# Side-chain choices in a nanobody against ENPP4

The target was human ENPP4 (UniProt Q9Y6X5), a member of the ectonucleotide pyrophosphatase/phosphodiesterase family.

Target sequence: LPPKLLLVSFDGFRADYLKNYEFPHLQNFIKEGVLVEHVKNVFITKTFPNHYSIVTGLYEESHGIVANSMYDAVTKKHFSDSNDKDPFWWNEAVPIWVTNQLQENRSSAAAMWPGTDVPIHDTISSYFMNYNSSVSFEERLNNITMWLNNSNPPVTFATLYWEEPDASGHKYGPEDKENMSRVLKKIDDLIGDLVQRLKMLGLWENLNVIITSDHGMTQCSQDRLINLDSCIDHSYYTLIDLSPVAAILPKINRTEVYNKLKNCSPHMNVYLKEDIPNRFYYQHNDRIQPIILVADEGWTIVLNESSQKLGDHGYDNSLPSMHPFLAAHGPAFHKGYKHSTINIVDIYPMMCHILGLKPHPNNGTFGHTKCLLVDQWCI

Starting nanobody (VHH) sequence: EVQLVESGGGVVQPGRSLRLSCAASGFTFSRWAMHWVRQAPGKGLEWIGNIHHEDSTFYNPSLKSLVTISRDDSTNTLYLQMNSLRAEDTAIYYCARHVFGYVQTSSFDYWGKGTLVTVSS

Predicted complex (target, then binder):
């Protein structure tokens, strides 16, 4: 009876993979639902910030997860993908699974979505998995479908996260057609398994399913390196994050550090925090460091060593290569509708609408997604 | 040329303590976060904890009371102190260097060869 939503992320799924590779299962999903061809994500175009933006509707400066690597100078706390469990980092926003679970007679469930194994505002999903990358997609799916089908109070909001094609995109680069074709075929098979499992369990007709991603991927090269150690002595600053957006905490006068960096490479922009372009919405949080360096697409900032990355992300969010897609199917969504572009922060108010939740203040615009929904007047 | 070499493993009796070392070379050790990871026989990898620049540490909650990670930047050495050792602590122990900004499955770019710790009476 209550509306139900499953939110699925395949990390690093670049929007144009859909047109450049074969996805019979995903295309069937889209044919009976909706597609948004490009989702403009938030800067920086990294995993943790964008996953939290999806579930909060907020820009990174507002939700406080401003990068995959962060440092707080007052508390001397460090955040990384391997030490992300301190609620301190997550408590600047309220994600949708918390709001959902606090409703009468509702539960939330999570299979590996970033932040779901952390108690945020003293609340953790009723059903969740501690993050472990070794857990198969099948086991994640088994848990999620079991919780959706057998829980009391019922699970009305569930998340499912998978690390591919991001991991392979870093390893091979998006231009490696042979390896990426193999990886993307496996992902399409997983989508087929997901849909088949939902049908077999009797969930498919009454469950809303969103399949999306956090960012894309661009090709890197040993010919496109920016050697930071060639420009500035490492003793002058603390390095909080490296590439493609370096986060620089000066140990000496900030202006002196800036001046040593500003001419380091024509393929890198150097910003004092107050000079970061307004269109990034990436300024008003103490976790954003006093100087950031933003590499041009496909360029890698290194510390006097070669890079092992063949693909990367984190670049300017205006770049099409950084954009994921969104597909959705279920009773709330039209059938066979394609939409060109939304902002990633727009997903949150749409999800709140589907679930009948009052959204917290956010940066999304419901009007951008209302044409996807059957209960909305779209002109 | 980045090298990480673990040492200090061996056979130890239950209840005893052991300190492992990891000698680092080929990079500016003080700038990098470092990790300890272990693998028990027939099991997957288990993250123990890390240490960042300025000696900030984080630990696997299940091991927090049993281990301490420290570093000496003047000798480029990472340490793991283990106390009250049990048979289930038998494993190969690895040190690893943290990579900025990658997905969790690729958080480390360089690993040591490992050192075996066997806890048996």
């Amino acid at each position: 009876l209550p509306p139900k939503l499953l939110l699925v992320s395949f990390d690093g799924f670049r929007a144009d993979y859909l047109k450049n590779y074969e996805f019979p299962h995903l295309q069937n999903f889209i044919k009976e639902g909706v597609l948004v061809e490009h989702v403009k994500n938030v800067f920086i175009t990294k995993t943790f910030p964008n996953h939290y933006s999806i579930v909060t509707g907020l820009y990174e400066e507002s939700h406080g997860i401003v990068a995959n690597s962060m440092y707080d100078a007052v508390t001397k706390k460090h955040f990384s993908d391997s030490n992300d469990k301190d609620p301190f980092w997550w408590n600047e926003a309220v994600p949708i699974w918390v709001t959902n679970q606090l409703q009468e007679n509702r539960s939330s469930a999570a299979a590996m979505w970033p932040g779901t194994d952390v108690p945020i505002h003293d609340t953790i999903s009723s059903y969740f998995m501690n993050y472990n990358s070794s857990v198969s997609f099948e086991e994640r799916l088994n848990n999620i479908t079991m919780w959706l089908n057998n829980s009391n109070p019922p699970v009305t909001f569930a998340t499912l996260y998978w690390e591919e094609p991001d991991a392979s995109g870093h390893k091979y680069g998006p231009e490696d057609k042979e390896n990426m074709s193999r990886v993307l075929k496996k992902i399409d098979d997983l989508i087929g398994d997901l849909v088949q499992r939902l049908k077999m369990l009797g969930l498919w007709e009454n469950l809303n399913v969103i399949i999306t991603s956090d960012h894309g991927m661009t090709q890197c090269s040993q010919d496109r390196l920016i050697n930071l150690d060639s420009c500035i002595d490492h003793s002058y600053y603390t390095l909080i994050d490296l590439s493609p957006v370096a986060a620089i905490l000066p140990k000496i006068n900030r202006t002196e550090v800036y001046n040593k960096l500003k001419n380091c490479s024509p393929h890198m922009n150097v910003y004092l925090k107050e000079d970061i372009p307004n269109r990034f919405y990436y300024q008003h949080n103490d976790r954003i460091q006093p100087i950031i360096l933003v590499a041009d697409e496909g360029w890698t900032i290194v510390l006097n060593e070669s890079s092992q990355k063949l693909g990367d992300h984190g670049y300017d969010n205006s770049l099409p290569s950084m954009h994921p897609f969104l597909a959705a199917h279920g009773p709330a969504f039209h059938k066979g509708y394609k939409h060109s572009t939304i902002n990633i922060v727009d997903i949150y108010p749409m999800m709140c609408h589907i679930l009948g939740l009052k959204p917290h203040p956010n940066n999304g615009t419901f009007g951008h997604t209302k044409c996807l929904l059957v209960d909305q007047w779209c002109i | 040329e980045v090298q990480l070499v673990e040492s200090g493993g061996g056979v130890v009796q239950p209840g005893r303590s052991l300190r492992l070392s990891c000698a680092a070379s080929g990079f500016t050790f003080s700038r990098w976060a470092m990790h300890w990871v272990r693998q028990a026989p027939g099991k997957g990898l288990e993250w123990i904890g890390n240490i960042h620049h300025e000696d900030s540490t984080f630990y696997n909650p299940s091991l927090k009371s049993l281990v301490t990670i420290s570093r000496d930047d003047s000798t480029n050495t990472l340490y793991l102190q283990m106390n009250s050792l049990r048979a289930e602590d038998t494993a190969i122990y690895y040190c690893a260097r943290h990579v900025f900004g990658y997905v969790q499955t690729s958080s480390f770019d360089y690993w040591g060869k490992g050192t075996l710790v066997t806890v048996s009476s």

The site on the target combined aromatic residues (F48, H78, Y131, Y161), a polar, acidic loop (S80 to D84) and several leucines (L239, L242, L303). Numbering runs sequentially along each chain rather than following an antibody scheme, and CDR1 to CDR3 are the nanobody's variable loops.

Every structure and binding effect described here was predicted by computation, not measured. Each mutant was made from, and compared with, the best design so far, called the working design.

## 1. H52Q, H53N and G101R

H52Q and H53N replaced two CDR2 histidines with amides, and G101R added a long, charged side chain to CDR3. The starting design had no reliable placement on the target, so its contacts were unknown. Predicted binding was reduced. The mutant could not be placed reliably either, leaving no structural explanation.

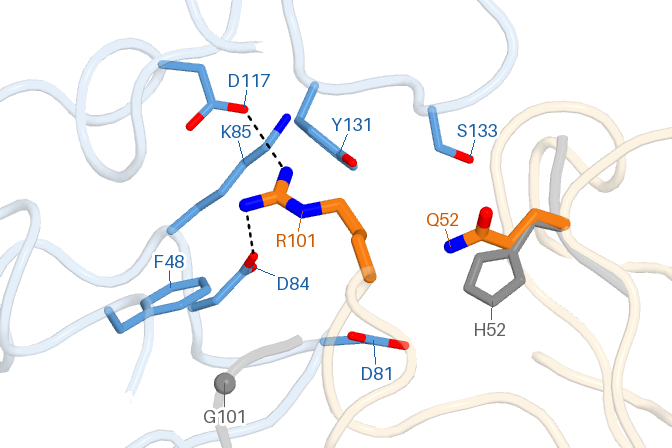
G101R and H52Q near target F48, D81, D84 and Y131, with the old binder superimposed on the new (old side chains gray, new ones orange, target residues blue). These views use one predicted model apiece and draw its polar contacts as dashes; the text goes by what most predictions agree on, which may be fewer bonds.

## 2. F58W, V103H and T105N

F58W enlarged a CDR2 ring, while V103H and T105N made CDR3 more polar, again at positions with unknown partners. These substitutions reduced predicted binding. No trustworthy complex emerged to show why, and the starting sequence remained the working design.

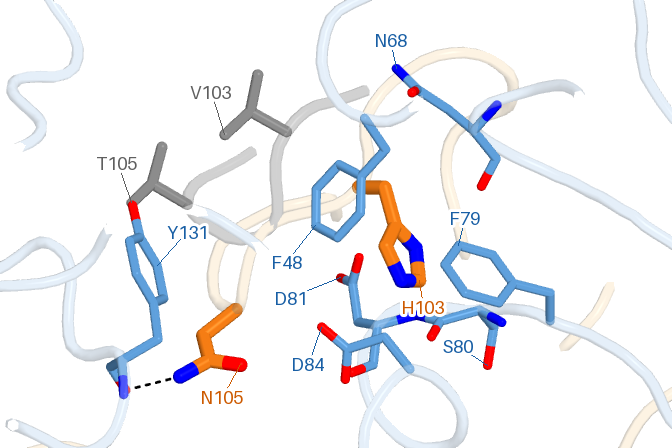
V103H and T105N near target F48, N68 and D81, with the old binder superimposed on the new.

## 3. W32Y, H52Y, F100W and V103A

Aromatic residues were exchanged in CDR1 (W32Y), CDR2 (H52Y) and CDR3 (F100W), and V103A shortened a CDR3 side chain. None had known contacts beforehand. Predicted binding improved, and this mutant became the working design.

The interface was now well defined. Binder Y32 lay against target L303 and hydrogen-bonded to E305, while binder Y52 met target H78. Binder W100 covered target L239, D241, L242 and L303, and binder A103 fitted against target T47, F48 and N68. A broad indole plausibly suited the leucines, though no substitution could be credited alone.

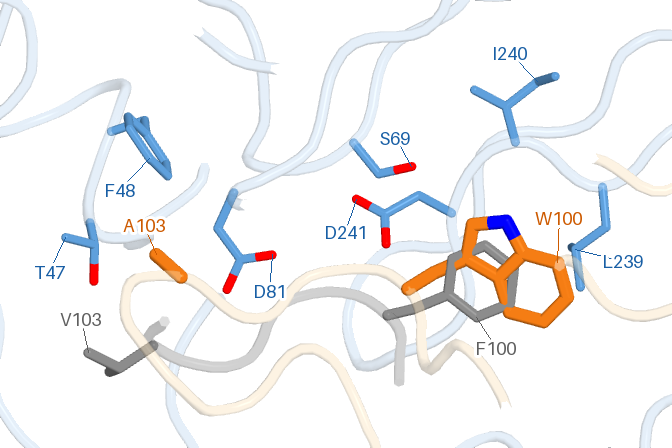
F100W and V103A beside target T47, F48, L239 and D241.

## 4. Y32R, Y52H and W100F

Y32R replaced the CDR1 tyrosine touching target L303 and E305. Y52H and W100F restored the starting residues opposite target H78 and the leucine patch, respectively. Predicted binding was greatly reduced, and the nanobody's placement became uncertain. Lost aromatic surface was a possible cause.

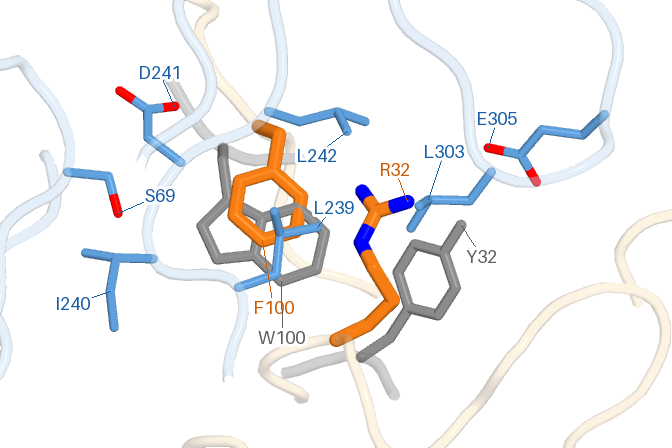
W100F and Y32R near target L239, L242, L303 and E305.

## 5. H98N and Q104H

In CDR3, H98N changed a residue that only grazed target S80, and Q104H changed one resting against target F48, Y131 and Y161. The result was a large reduction in predicted binding, with no dependable model of the complex. Position 104 had been more closely engaged, but either substitution could have been responsible.

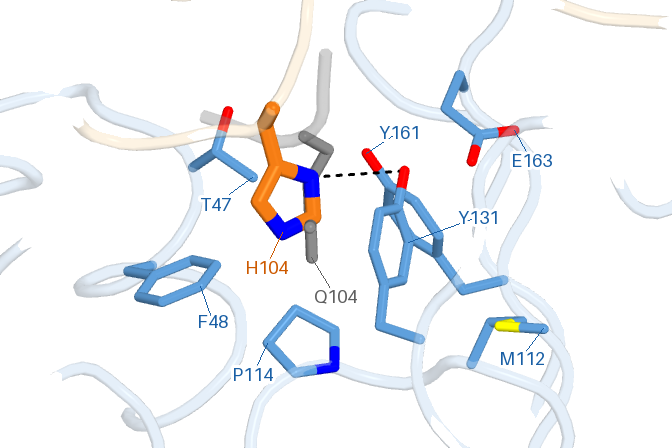
Q104H among target F48, P114, Y131 and Y161.

## 6. R31K, Y52H and W100F

R31K kept the positive charge of a CDR1 residue lying against target H234. It accompanied Y52H, at target H78, and W100F, at the target's leucines. Predicted binding was sharply reduced, and the interface could no longer be defined. The pair shared with mutant 4 was the likeliest cause, since keeping binder Y32 did not prevent the loss.

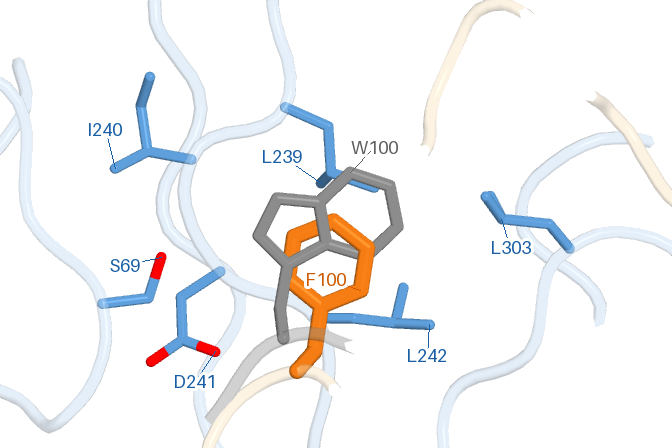
W100F beside target L239, D241, L242 and L303.

## 7. W100F and G101Y

W100F shrank the CDR3 ring on the leucine patch. G101Y replaced the adjacent glycine, whose backbone hydrogen-bonded to target K46, N68 and D241. Together they greatly reduced predicted binding and left the docking unresolved. A tyrosine may have obstructed the backbone's close approach, although its effect could not be separated from that of W100F.

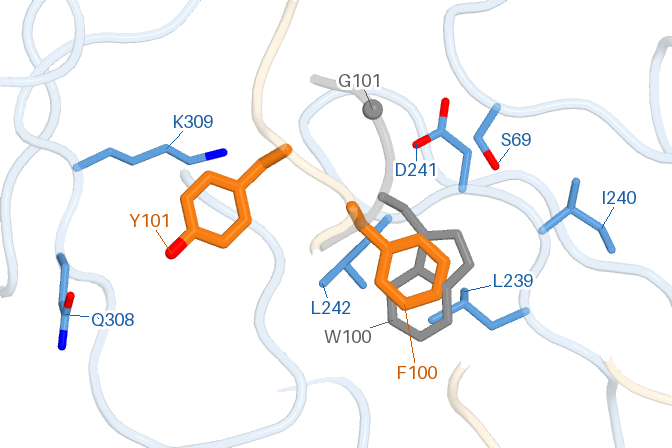
W100F and G101Y near target L239, D241, Q308 and K309.

## 8. Y52H, W100F, A103V and S107E

Y52H and W100F again altered the rings facing target H78 and the leucines. In CDR3, A103V added bulk against target T47, F48 and N68, and S107E put an acid where serine had brushed target D81. Predicted binding was reduced, so mutant 3 remained the working design.

The nanobody sat differently on the target. Its H52 had no consistent partner, its F100 lay along target L239 to L242, and its V103 met target D81. Binder E107 formed a salt bridge with target K46 and a hydrogen bond with N68, but these apparently did not compensate for the rearrangement.

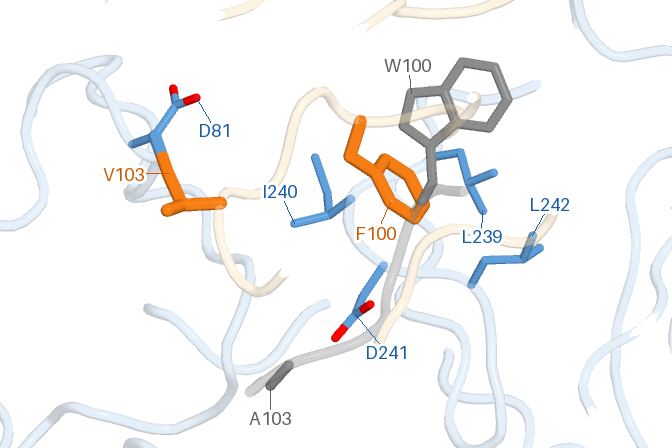
W100F and A103V near target D81 and L239 to L242, with the old binder superimposed on the new.

## 9. E54D and Q104R

E54D shortened a CDR2 acid hydrogen-bonded to target H78, and Q104R introduced a positive charge against target F48, Y131 and Y161. Predicted binding was greatly improved, and both substitutions were carried forward.

Binder D54 kept the bond to target H78. Binder R104 retained the aromatic contacts, adding a salt bridge with target D84 and backbone hydrogen bonds to D81 and Y131. Elsewhere, binder N50 bonded to target S82, and binder T105 settled against target D166 and A167. Arginine can lie along aromatic rings while pairing with an acid, so Q104R probably contributed more, though it was not tested alone.

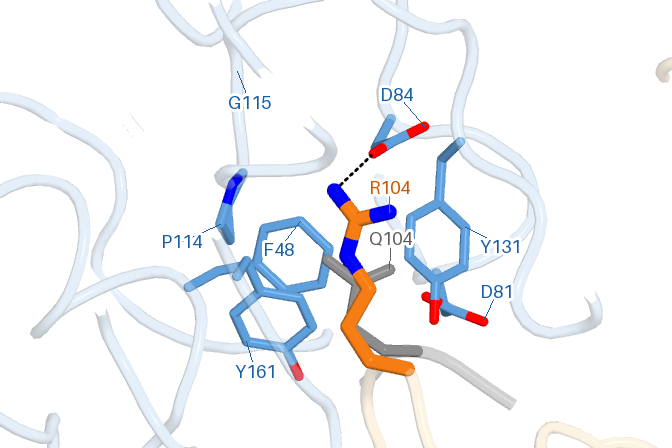
Q104R among target F48, D81, D84, Y131 and Y161.

## 10. D109V

D109V made a CDR3 residue hydrophobic where it had marginal contact with target Q308. This reduced predicted binding, and the aspartate was retained.

The valine did rest against Q308, but binder T105 lost target D166 and A167, and binder S107 lost a hydrogen bond to target D81. Binder R104 also came near the similarly charged target K85. The aspartate may therefore have helped to shape CDR3.

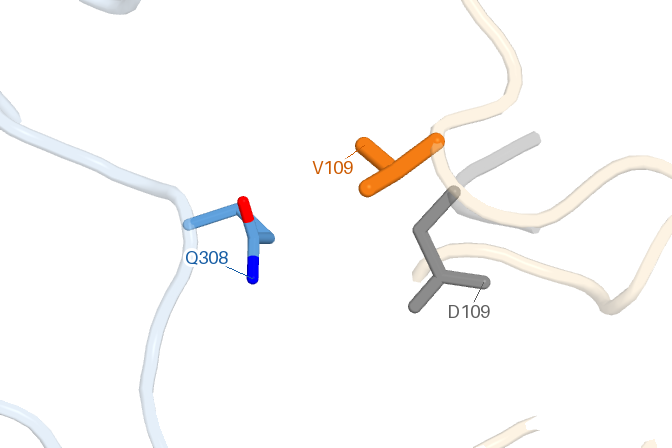
D109V beside target Q308.

## 11. F58Y

F58Y added a hydroxyl to a CDR2 ring lying against target N83. A large improvement in predicted binding followed, making this the working design.

Binder Y58 touched both target H78 and N83 and hydrogen-bonded to the H78 backbone. Binder N50 switched its hydrogen bond from target S82 to N83, which binder Y52 also engaged, and binder W100 bonded to the backbone of target L239. Binder Y32 lost target L303 and E305. The hydroxyl probably anchored CDR2 while preserving the ring's packing.

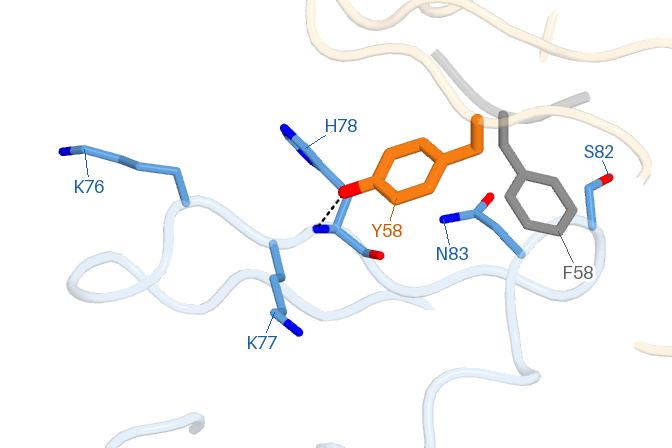
F58Y near target K77, H78 and N83.

## 12. R104H and S107R

R104H replaced the CDR3 arginine that lay among the target's aromatics and now paired with both D81 and D84. S107R replaced a nearby serine hydrogen-bonded to target D81. Predicted binding was reduced.

Binder H104 kept the aromatic contacts, reached target P114 and hydrogen-bonded to D81 and Y161, but made no salt bridges. Binder R107 paired with target D81 and bonded to S82, while binder A103 lost target N68. A charge at 107 seemingly could not stand in for one at 104.

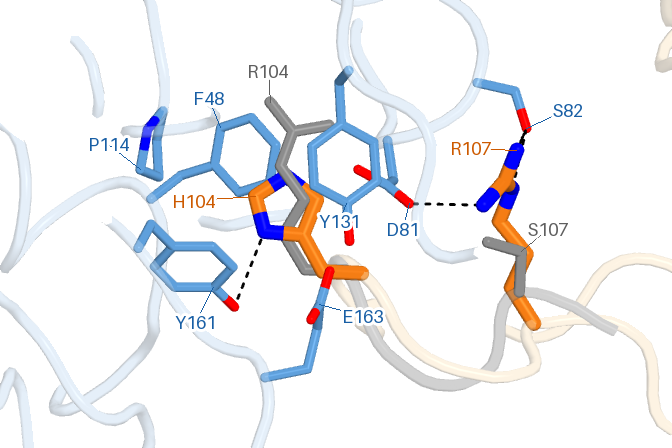
R104H and S107R near target F48, D81, S82 and Y161.

## 13. R31S

R31S removed a CDR1 arginine that formed a salt bridge with target D229, hydrogen-bonded to Y237 and touched H234 and L303. Predicted binding was essentially unchanged, and the working design kept its arginine.

The serine only skimmed target H234. Some hydrogen bonds were lost elsewhere, while binder Y32 and Y102 gained contact with target L303 and H170, respectively. Either these changes balanced out, or the arginine contributed less than its contacts suggested.

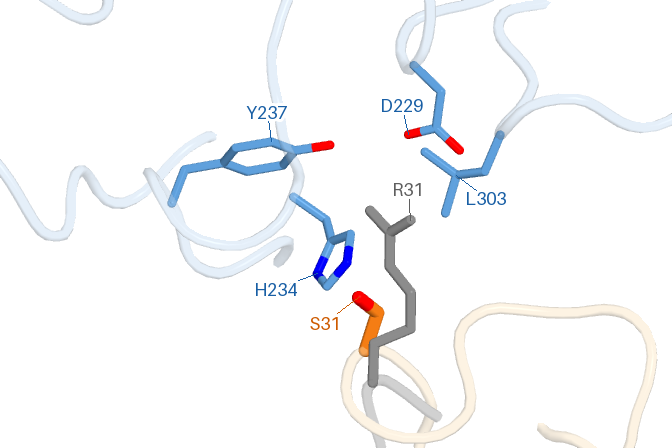
R31S near target D229, H234, Y237 and L303.

## 14. R104S

R104S put a small, neutral residue at the CDR3 position spanning target F48, Y131, Y161, D81 and D84. The substitution reduced predicted binding and was not kept.

Serine still touched and hydrogen-bonded to target Y131 and Y161, but the salt bridges and F48 contact disappeared, and binder T105 lost target A167. This isolated the arginine's value, which probably came from both reach and charge.

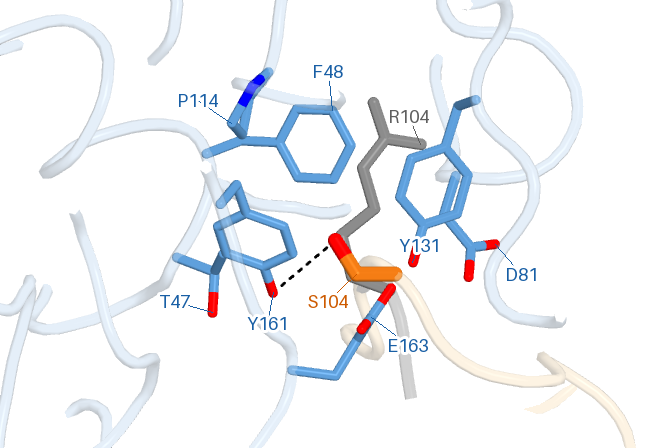
R104S among target F48, D81, Y131 and Y161.

## What the predictions favored

The best design overall was mutant 11, with predicted binding greatly improved over the start. It carried W32Y, H52Y, E54D, F58Y, F100W, V103A and Q104R.

Final sequence: EVQLVESGGGVVQPGRSLRLSCAASGFTFSRYAMHWVRQAPGKGLEWIGNIYHDDSTYYNPSLKSLVTISRDDSTNTLYLQMNSLRAEDTAIYYCARHVWGYARTSSFDYWGKGTLVTVSS

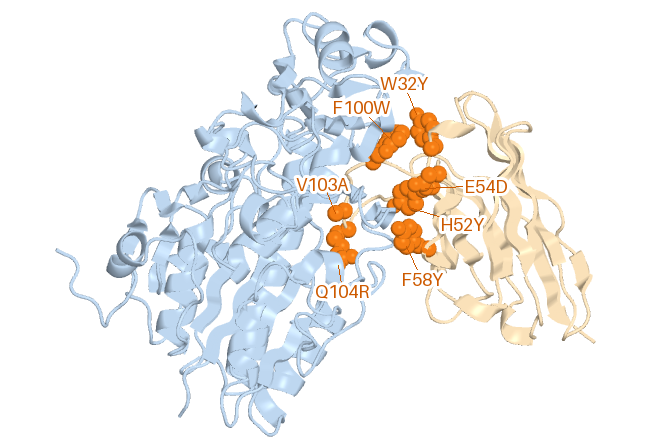
The final complex, with the target pale blue, the binder pale orange and side chains that differ from the start as orange spheres.

The predictions favored an interface carried by CDR3 and CDR2. The clearest preferences were for a long, positive side chain at binder position 104, spanning the target's aromatics and acidic loop, and for tyrosine at binder position 58, offering both a ring and a hydrogen bond.

Grouped substitutions gave less direct support to binder W100 on the leucine patch, binder Y52 and D54 at target H78, and small residues at binder positions 101 and 103. Binder position 31 tolerated serine.

The predictions disfavored removing the charge at binder position 104, placing valine at 109, and every combination that shrank W100 to phenylalanine. New local contacts were not enough when established ones were lost elsewhere.